# Predicted effects of changes in a 63-residue minibinder against a Sulfuracidifex prolyl oligopeptidase-family catalytic domain

The target was the peptidase S9 prolyl oligopeptidase catalytic domain-containing protein from Sulfuracidifex.

Target sequence: MRCLVLHGKNSSPEKIKWLTDPISKFAEVESPFVDMEVSEIVEKFRHENYECFAGHSRGGTAALILGSIRPSVVIAVSSPTDRKLQLDHLSKFPDDTPQSSLYKDLSKVRDLDSSSPINYVEGLKNSSILLIYGDSDQIVPRRHGEVLCEKLANCRLEIVKGMKHSPMGQQIGQINRIISEFLKYYVNSRRIT

Starting binder sequence, the first template: MPLGKWSKKEQRELKREFLKGVRSGKLTPLERFHFQVILANMLRRGIVDKREFERWKRLVESA

Backbone model:
């Protein structure tokens, strides 16, 4: 199984080893550097032959949309699913916060609906989806996972207690266990003939 | 698929669609995984009990 694993805004493949490492036990991982918006990421990879798409934050948003094009495995961590919901949340923070800076950047995106996985449910219903959020994430609240998984029977939602936008310390081990347990179902499904 | 909390009607329709999909022909490994994820989610949400889960798990595995 080939898996495309995408980092978030202002990040790099080296900064998401906590995501690539557990996946690499089950798949051949490709983790390119991406410095572009969701729509451009989707266009770059939509014709590539991947069975799995994964990502963190903006990268997970792109992974979900890529995973709507054909039946796929999708793993998204701390990822916006509704860019209008994201914009509304970020608008409530004071100036000189990271959230306020992200608000300004997101306000410049011309078509929030086309970069919102919530609008791709018809394609996503044919995939196998794991969503992971921290309950202390003040950039992308867990509600993003709830609104999407409420529309999909094929969506597993996992909430990591105390996690913010990225896992730290013991949370990295918890993410590893969640991803590994999810992907073991895929390995078991391949053993059955 | 259901929005918000799933009604009894929506739960029955999900079960019907699941069984139809599993019985439609030979499943690829990816299709089998897809149905295993749906089935696990139905158990987690209380749509099926443990007895139904075990029966349908065997159905998916034999498809």
């Amino acid at each position: 199984m080939r898996c495309l694993v995408l980092h978030g805004k202002n990040s790099s493949p080296e900064k998401i080893k906590w995501l690539t490492d557990p996946i690499s036990k089950f798949a051949e991982v490709e983790s390119p550097f991406v410095d572009m918006e969701v729509s451009e990421i989707v266009e770059k990879f939509r014709h590539e032959n991947y069975e799995c798409f994964a990502g963190h934050s903006r990268g997970g948003t792109a992974a979900l949309i890529l995973g709507s094009i054909r039946p796929s495995v999708v793993i998204a961590v701390s990822s916006p699913t509704d860019r209008k919901l994201q914009l509304d949340h970020l608008s409530k923070f004071p100036d000189d916060t990271p959230q306020s800076s992200l608000y300004k950047d997101l306000s410049k995106v011309r078509d929030l609906d086309s970069s919102s996985p919530i609008n791709y449910v018809e394609g996503l219903k044919n995939s196998s989806i794991l969503l992971i959020y921290g309950d202390s994430d003040q950039i992308v609240p867990r509600r993003h996972g709830e609104v999407l998984c409420e529309k999909l029977a094929n969506c597993r939602l996992e909430i990591v207690k105390g996690m913010k936008h990225s896992p730290m310390g013991q949370q990295i081990g918890q993410i590893n266990r969640i991803i590994s347990e999810f992907l073991k179902y895929y390995v078991n499904s391949r053993r059955i003939t | 698929m259901p929005l918000g909390k799933w009604s009894k009607k929506e739960q029955r329709e999900l079960k019907r669609e699941f069984l139809k999909g599993v019985r439609s022909g030979k499943l690829t490994p990816l299709e089998r995984f897809h149905f295993q994820v749906i089935l696990a989610n139905m158990l987690r949400r209380g749509i099926v009990d443990k007895r139904e889960f075990e029966r349908w798990k065997r159905l998916v595995e034999s498809a």

All structures were computed, and the binding changes reflect how a structure prediction model scored each variant's interface; nothing was measured.

## Leu30Ile/Arg32Tyr

The Leu30Ile/Arg32Tyr mutant was a poorer predicted binder than the template. Both residues sat on binder helix 2. Leu30 had rested against target Pro71 and Ser72; Ile30 met Pro71 and Tyr186. Arg32 had hydrogen-bonded through its side chain to the backbone of target Ser189. Tyr32 still touched Ser189, and reached Ile192, but the hydrogen bond was gone, which may have contributed. The template was unchanged.

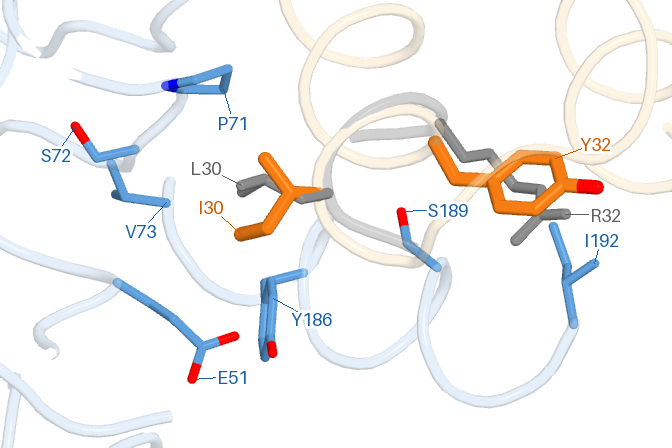
Close-up of Leu30Ile/Arg32Tyr, with old side chains gray, new ones orange and target residues blue, including Pro71, Tyr186, Ser189 and Ile192. Throughout, dashed lines are the polar contacts of just the one model drawn; only those that persist from model to model count as bonds in the text.

## Leu30Phe/Glu61Asn

Changing Leu30 to Phe and Glu61 to Asn gave a mutant that ranked far worse. In the template, Leu30 lay against target Pro71 and Ser72, while Glu61, on helix 3, had no steady contact. The mutant had no reliably predicted placement, so its new contacts could not be read. The larger Phe ring may have fitted poorly at position 30, though the paired change leaves this unproven. The template stayed in place.

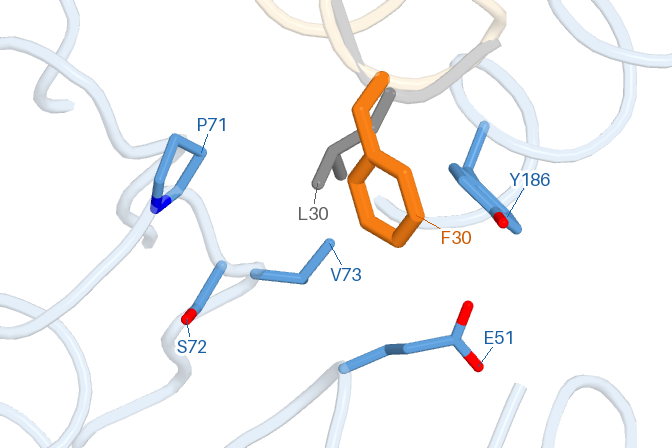
Close-up of Leu30Phe, with target residues including Glu51, Pro71, Val73 and Tyr186.

## Met1Trp/Trp6Tyr/Phe33Val/Glu61Tyr

The Met1Trp/Trp6Tyr/Phe33Val/Glu61Tyr mutant was a far poorer predicted binder. Phe33, on helix 2, had filled a largely aromatic pocket formed by target Val73, Ser128, Phe182, Tyr185 and Tyr186. Trp6, in the N-terminal loop, had hydrogen-bonded to the backbone of target Glu150 and covered Ala153. Met1 made only slight contact with Lys151, and Glu61 made none that lasted. The smaller, non-aromatic Val33 probably filled the pocket less well, but four changes came together and no dependable pose emerged. The template was kept.

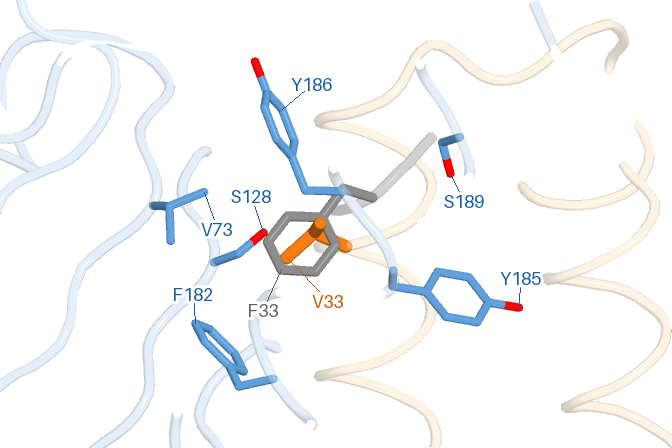
Close-up of Phe33Val, with target residues including Val73, Phe182, Tyr185 and Tyr186.

## His34Phe/Glu61Asp

With His34 changed to Phe and Glu61 to Asp, the mutant ranked far worse. His34, on helix 2, had touched target Asn126 and Asn154 and hydrogen-bonded to the backbone of Ser127. Phe has no polar side-chain group to replace that bond, a plausible reason for the loss. Glu61 had no steady contact to lose. The mutant's own interface was not predicted with confidence, and the template did not change.

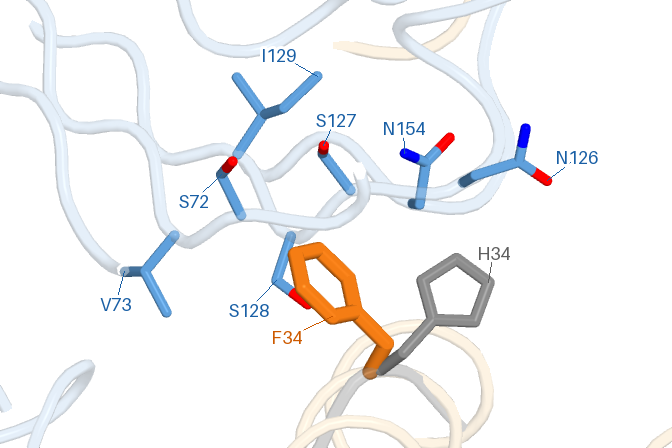
Close-up of His34Phe, with the mutant laid onto the earlier design's pose and target residues including Asn126, Ser127 and Asn154.

## Leu3Arg/Leu14Met/His34Lys/Glu61Arg

The Leu3Arg/Leu14Met/His34Lys/Glu61Arg mutant was also a far poorer predicted binder. It altered the His34 site again, along with Leu14, which had covered target Ala153 from helix 1, and Leu3, a loop residue only grazing Glu150. Lys34 was polar but longer and positively charged, so it may not have substituted for His. Without a trustworthy pose, the four changes could not be separated. The template carried on as before.

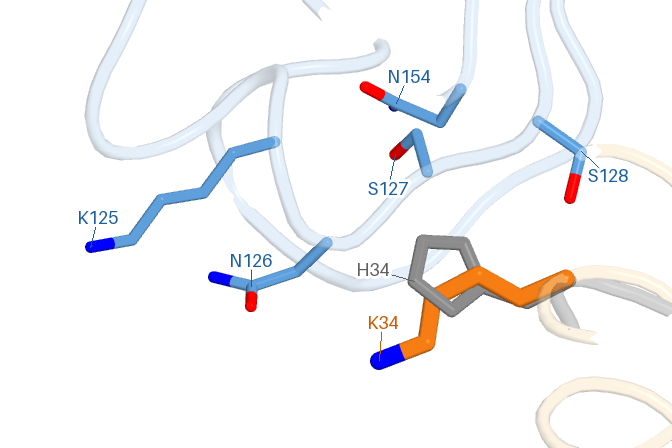
Close-up of His34Lys, with the mutant laid onto the earlier design's pose and target residues including Lys125, Asn126, Ser127 and Asn154.

## Pro2Asn/Leu3Tyr

The Pro2Asn/Leu3Tyr mutant was a better predicted binder, and both changes were carried into a new template. Pro2 and Leu3 had made only slight contact in the N-terminal loop, Pro2 with target Glu150 and Lys151, Leu3 with Glu150. Asn2 had no steady contact, whereas Tyr3 lay against Cys149, Glu150 and Leu157. The larger aromatic side chain probably covered more of the target, although Asn2 was not tested separately.

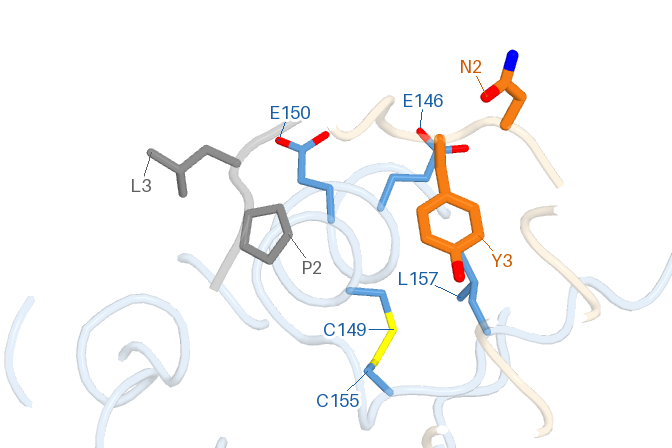
Close-up of Pro2Asn/Leu3Tyr, with the old binder laid onto the new pose and target residues including Cys149, Glu150 and Leu157.

## Phe33Leu/His34Phe

Against the new template, the Phe33Leu/His34Phe mutant ranked far worse. The first change removed the aromatic ring facing target Phe182, Tyr185 and Tyr186; the second removed the side chain bonded to the backbone of Ser127. Leu33 remained hydrophobic, so loss of the ring's size and aromaticity may have mattered. No firm pose was available to show which change did more harm, and the template was retained.

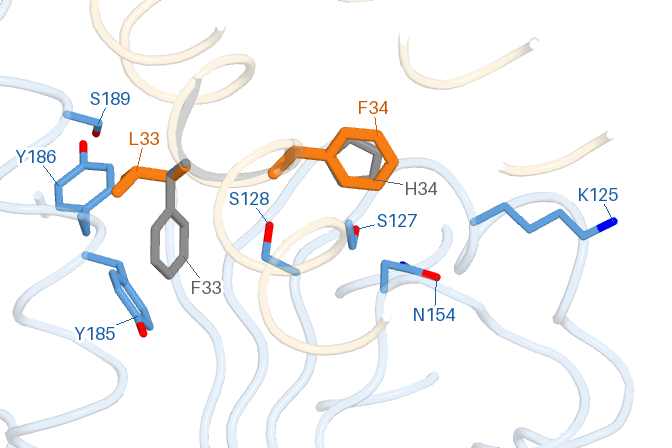
Close-up of Phe33Leu/His34Phe, with the mutant laid onto the earlier design's pose and target residues including Ser127, Asn154, Tyr185 and Tyr186.

## Gln36Ile/Asn41Ile

The Gln36Ile/Asn41Ile mutant was a far poorer predicted binder. Gln36 had only brushed target Tyr185 and Ser189, but Asn41, further along helix 2, had hydrogen-bonded to the backbone of Ala153 and Cys155. Ile41 could not form side-chain hydrogen bonds, which probably hurt. The model offered no dependable view of the altered interface. The template remained the same.

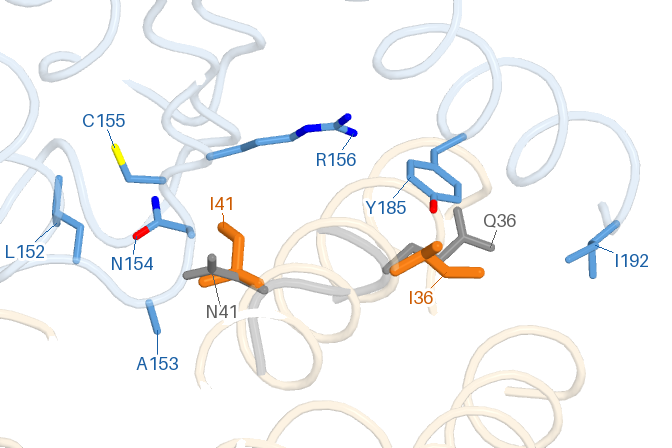
Close-up of Gln36Ile/Asn41Ile, with the mutant laid onto the earlier design's pose and target residues including Ala153, Cys155 and Tyr185.

## Leu14Met/Arg32His/Asn41Ser/Arg44Gln

Four changes, Leu14Met/Arg32His/Asn41Ser/Arg44Gln, produced a mutant that ranked worse. Met14 still covered target Ala153, and Ser41 kept the hydrogen bonds to the backbone of Ala153 and Cys155. His32 lost its predecessor's bond to the Ser189 backbone. Gln44 gained one to the Leu157 backbone but gave up the salt bridge with Glu158, along with an unfavorable like charge near Arg156. The lost polar and charged contacts may explain the result, which could not be assigned to one change. The template held.

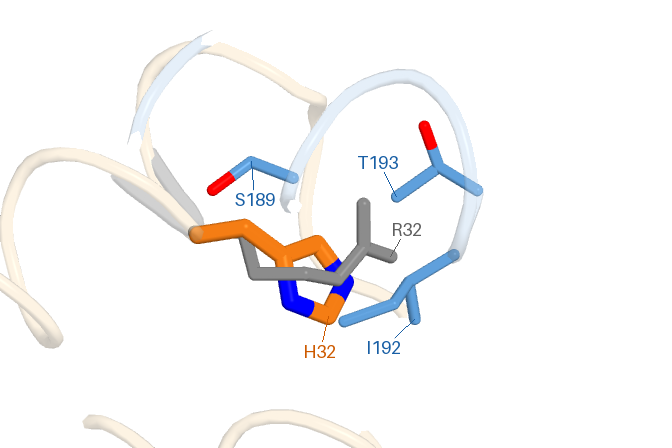
Close-up of Arg32His, with target residues Ser189, Ile192 and Thr193.

## Gln36Met/Leu39Ala

The Gln36Met/Leu39Ala mutant was a better predicted binder and became the template. Met36 lay firmly against target Tyr185, which Gln36 had only brushed. Position 39 had no steady contact before or after. A hydrophobic side chain probably suited the Tyr185 surface better, but Leu39Ala came with it and its share is unknown.

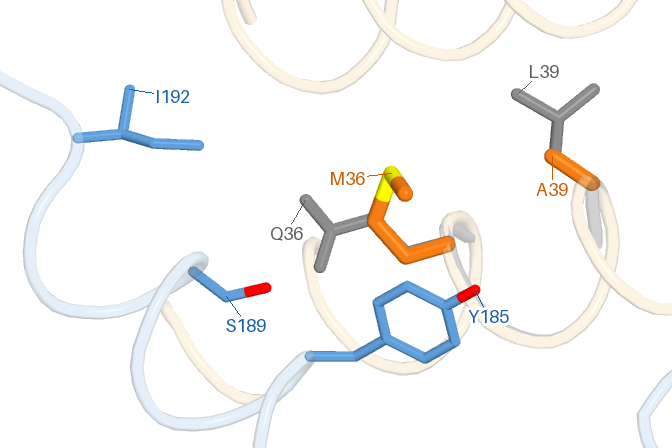
Close-up of Gln36Met/Leu39Ala, with target residues Tyr185, Ser189 and Ile192.

## Met1Gln/Leu30Val

Replacing Met1 with Gln and Leu30 with Val made a poorer predicted binder. Met1 had covered target Leu157 and Ile159; Gln1 made only slight contact with Ile159. Val30 settled against Pro71, where Leu30 had lightly touched Pro71, Val73 and Tyr186. The loss of hydrophobic contact at position 1 may have contributed. Neither change was carried forward.

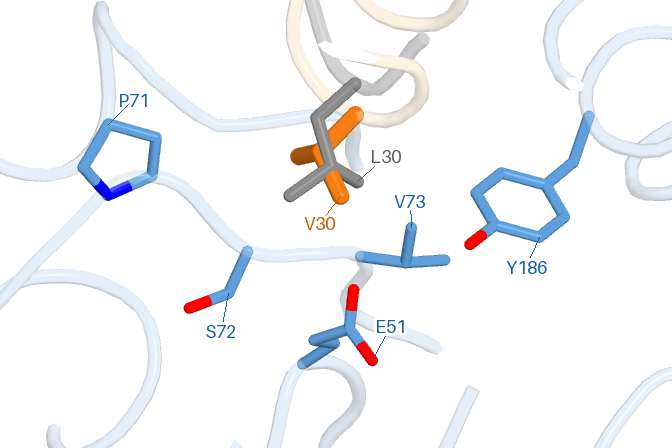
Close-up of Leu30Val, with target residues including Pro71, Val73 and Tyr186.

## Val37Thr/Ala40Pro

The Val37Thr/Ala40Pro mutant ranked far worse. Val37 had lain against target Asn154 and Phe182, and Ala40 against Tyr185, both from within helix 2. Proline commonly disrupts the interior of a helix, so Pro40 may have disturbed the binder's main contact surface. Thr37 was also more polar than Val, and the uncertain pose left the two effects entangled. The template was not replaced.

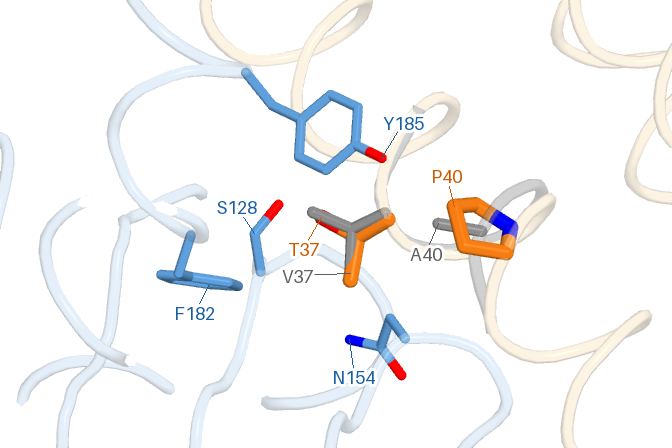
Close-up of Val37Thr/Ala40Pro, with target residues Ser128, Asn154, Phe182 and Tyr185.

## Lys5Phe/Val37Tyr

The Lys5Phe/Val37Tyr mutant was a far poorer predicted binder. Lys5, in the N-terminal loop, had sat near the like charge of target Arg143, so removing it might have been expected to help. Val37 had touched Asn154 and Phe182, and the much bulkier Tyr may not have fitted there. No well-defined pose was available to test that, and the template stood.

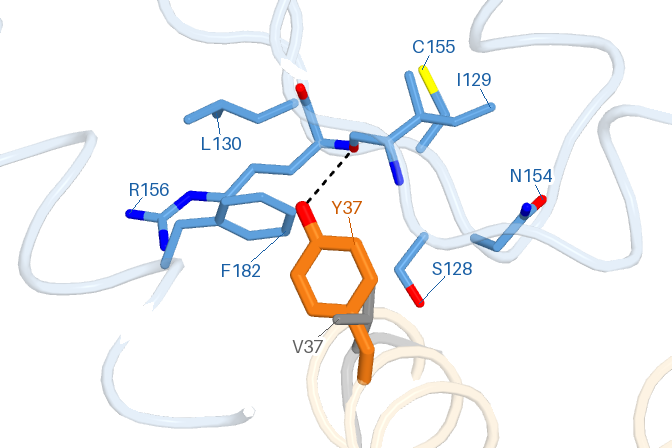
Close-up of Val37Tyr, with target residues including Asn154, Arg156 and Phe182.

## Trp6Met/Ala40Ile/Glu52Leu/Lys57Glu

The Trp6Met/Ala40Ile/Glu52Leu/Lys57Glu mutant ranked better, and all four changes entered the template. Met6 lost Trp6's hydrogen bond to the Glu150 backbone and its contacts with target Leu152 and Ala153. Ile40 still lay against Tyr185, with a larger hydrophobic side chain. Leu52 had no steady contact, and Glu57 lightly touched Tyr185. Tyr3 gained a backbone-to-backbone hydrogen bond with Glu150. The contacts do not show which change brought the gain.

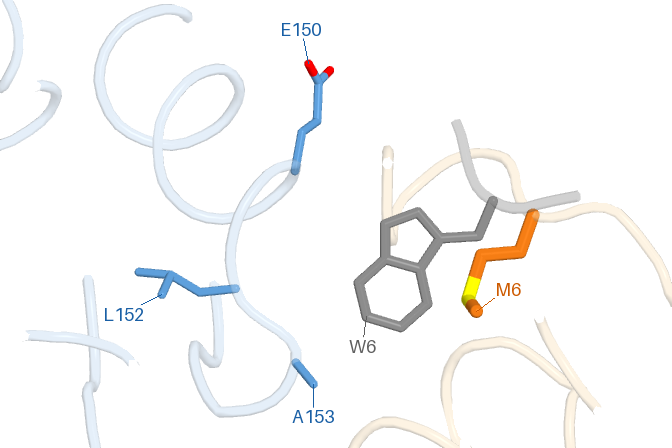
Close-up of Trp6Met, with target residues Glu150, Leu152 and Ala153.

## Tyr3Val/Leu30Val

The Tyr3Val/Leu30Val mutant was a far poorer predicted binder. Tyr3 had covered target Glu150, Lys151, Leu152 and Ala153 and shared a backbone hydrogen bond with Glu150; Val3 touched only Glu150. Val30 exchanged Leu30's contact with Tyr186 for one with Pro71. The smaller side chain at position 3 probably accounted for some of the loss, though position 30 changed too. The template was unaltered.

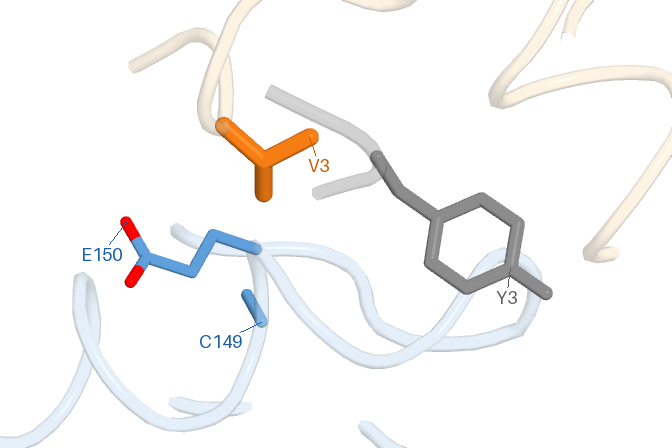
Close-up of Tyr3Val, with the old binder laid onto the new pose and target residues Cys149 and Glu150.

## Ile38Thr/Asn41His

The Ile38Thr/Asn41His mutant ranked far worse. Ile38 had lain against target Ala153 and Asn154, but the smaller, more polar Thr38 only grazed Asn154. His41 lost Asn41's hydrogen bonds to the backbone of Ala153 and Cys155, keeping slight contact with both. Weaker hydrophobic cover and lost hydrogen bonds together offer a likely explanation. The template was left as it stood.

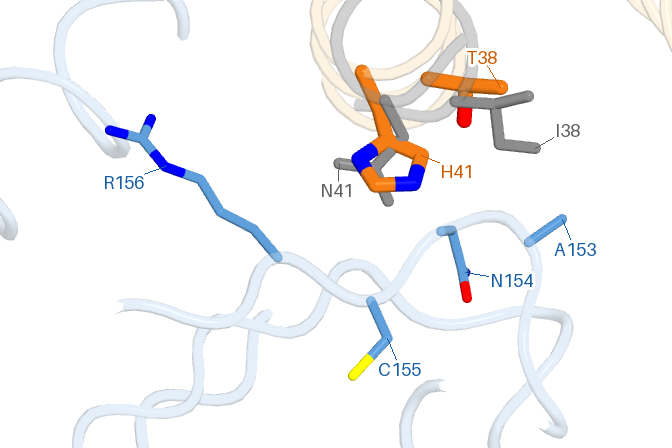
Close-up of Ile38Thr/Asn41His, with target residues Ala153, Asn154, Cys155 and Arg156.

## Final template

The best design overall was the template carrying Pro2Asn, Leu3Tyr, Trp6Met, Gln36Met, Leu39Ala, Ala40Ile, Glu52Leu and Lys57Glu. It ranked far better than the starting design as a predicted binder.

Final binder sequence: MNYGKMSKKEQRELKREFLKGVRSGKLTPLERFHFMVIAINMLRRGIVDKRLFERWERLVESA

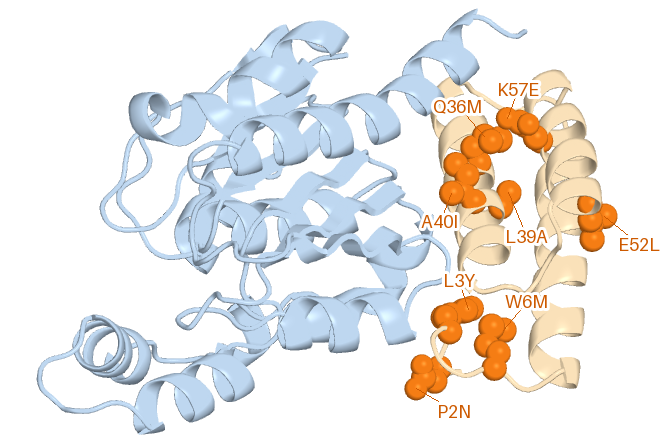
The whole final complex, with the target pale blue, the binder pale orange and side chains that differ from the start shown as orange spheres.

## What this target wants from a binder

The predictions favored a helix 2 that combines hydrophobic cover with well-placed polar groups. Phe33 faced target Val73, Phe182, Tyr185 and Tyr186, and both smaller replacements accompanied large losses. Val37 and Ile38 supplied moderate-sized hydrophobic cover near Asn154. Met36 and Ile40 suited the Tyr185 surface in mutants that ranked better, whereas Ile36 and Pro40 appeared in ones that ranked far worse. Leu30 was never improved upon by Ile, Val or Phe.

The polar positions deserve equal care. His34 and Asn41 bonded to exposed target backbone, and replacing either never helped; Ser41 kept its bonds, but in a mutant that still ranked worse. Arg32 and Arg44 also look worth keeping, for contacts with Ser189 and Glu158 respectively, though their replacements were never tested alone.

In the N-terminal loop, a large aromatic residue at position 3 was favored beside Glu150, while Trp6 proved dispensable in the combination tested. Changes at position 61 always accompanied others, so they teach little. The predictions advise against shrinking the Phe33 side chain, removing the hydrogen-bonding groups at positions 34 and 41, or placing proline within helix 2, with the caution that nearly every lesson rests on changes made together.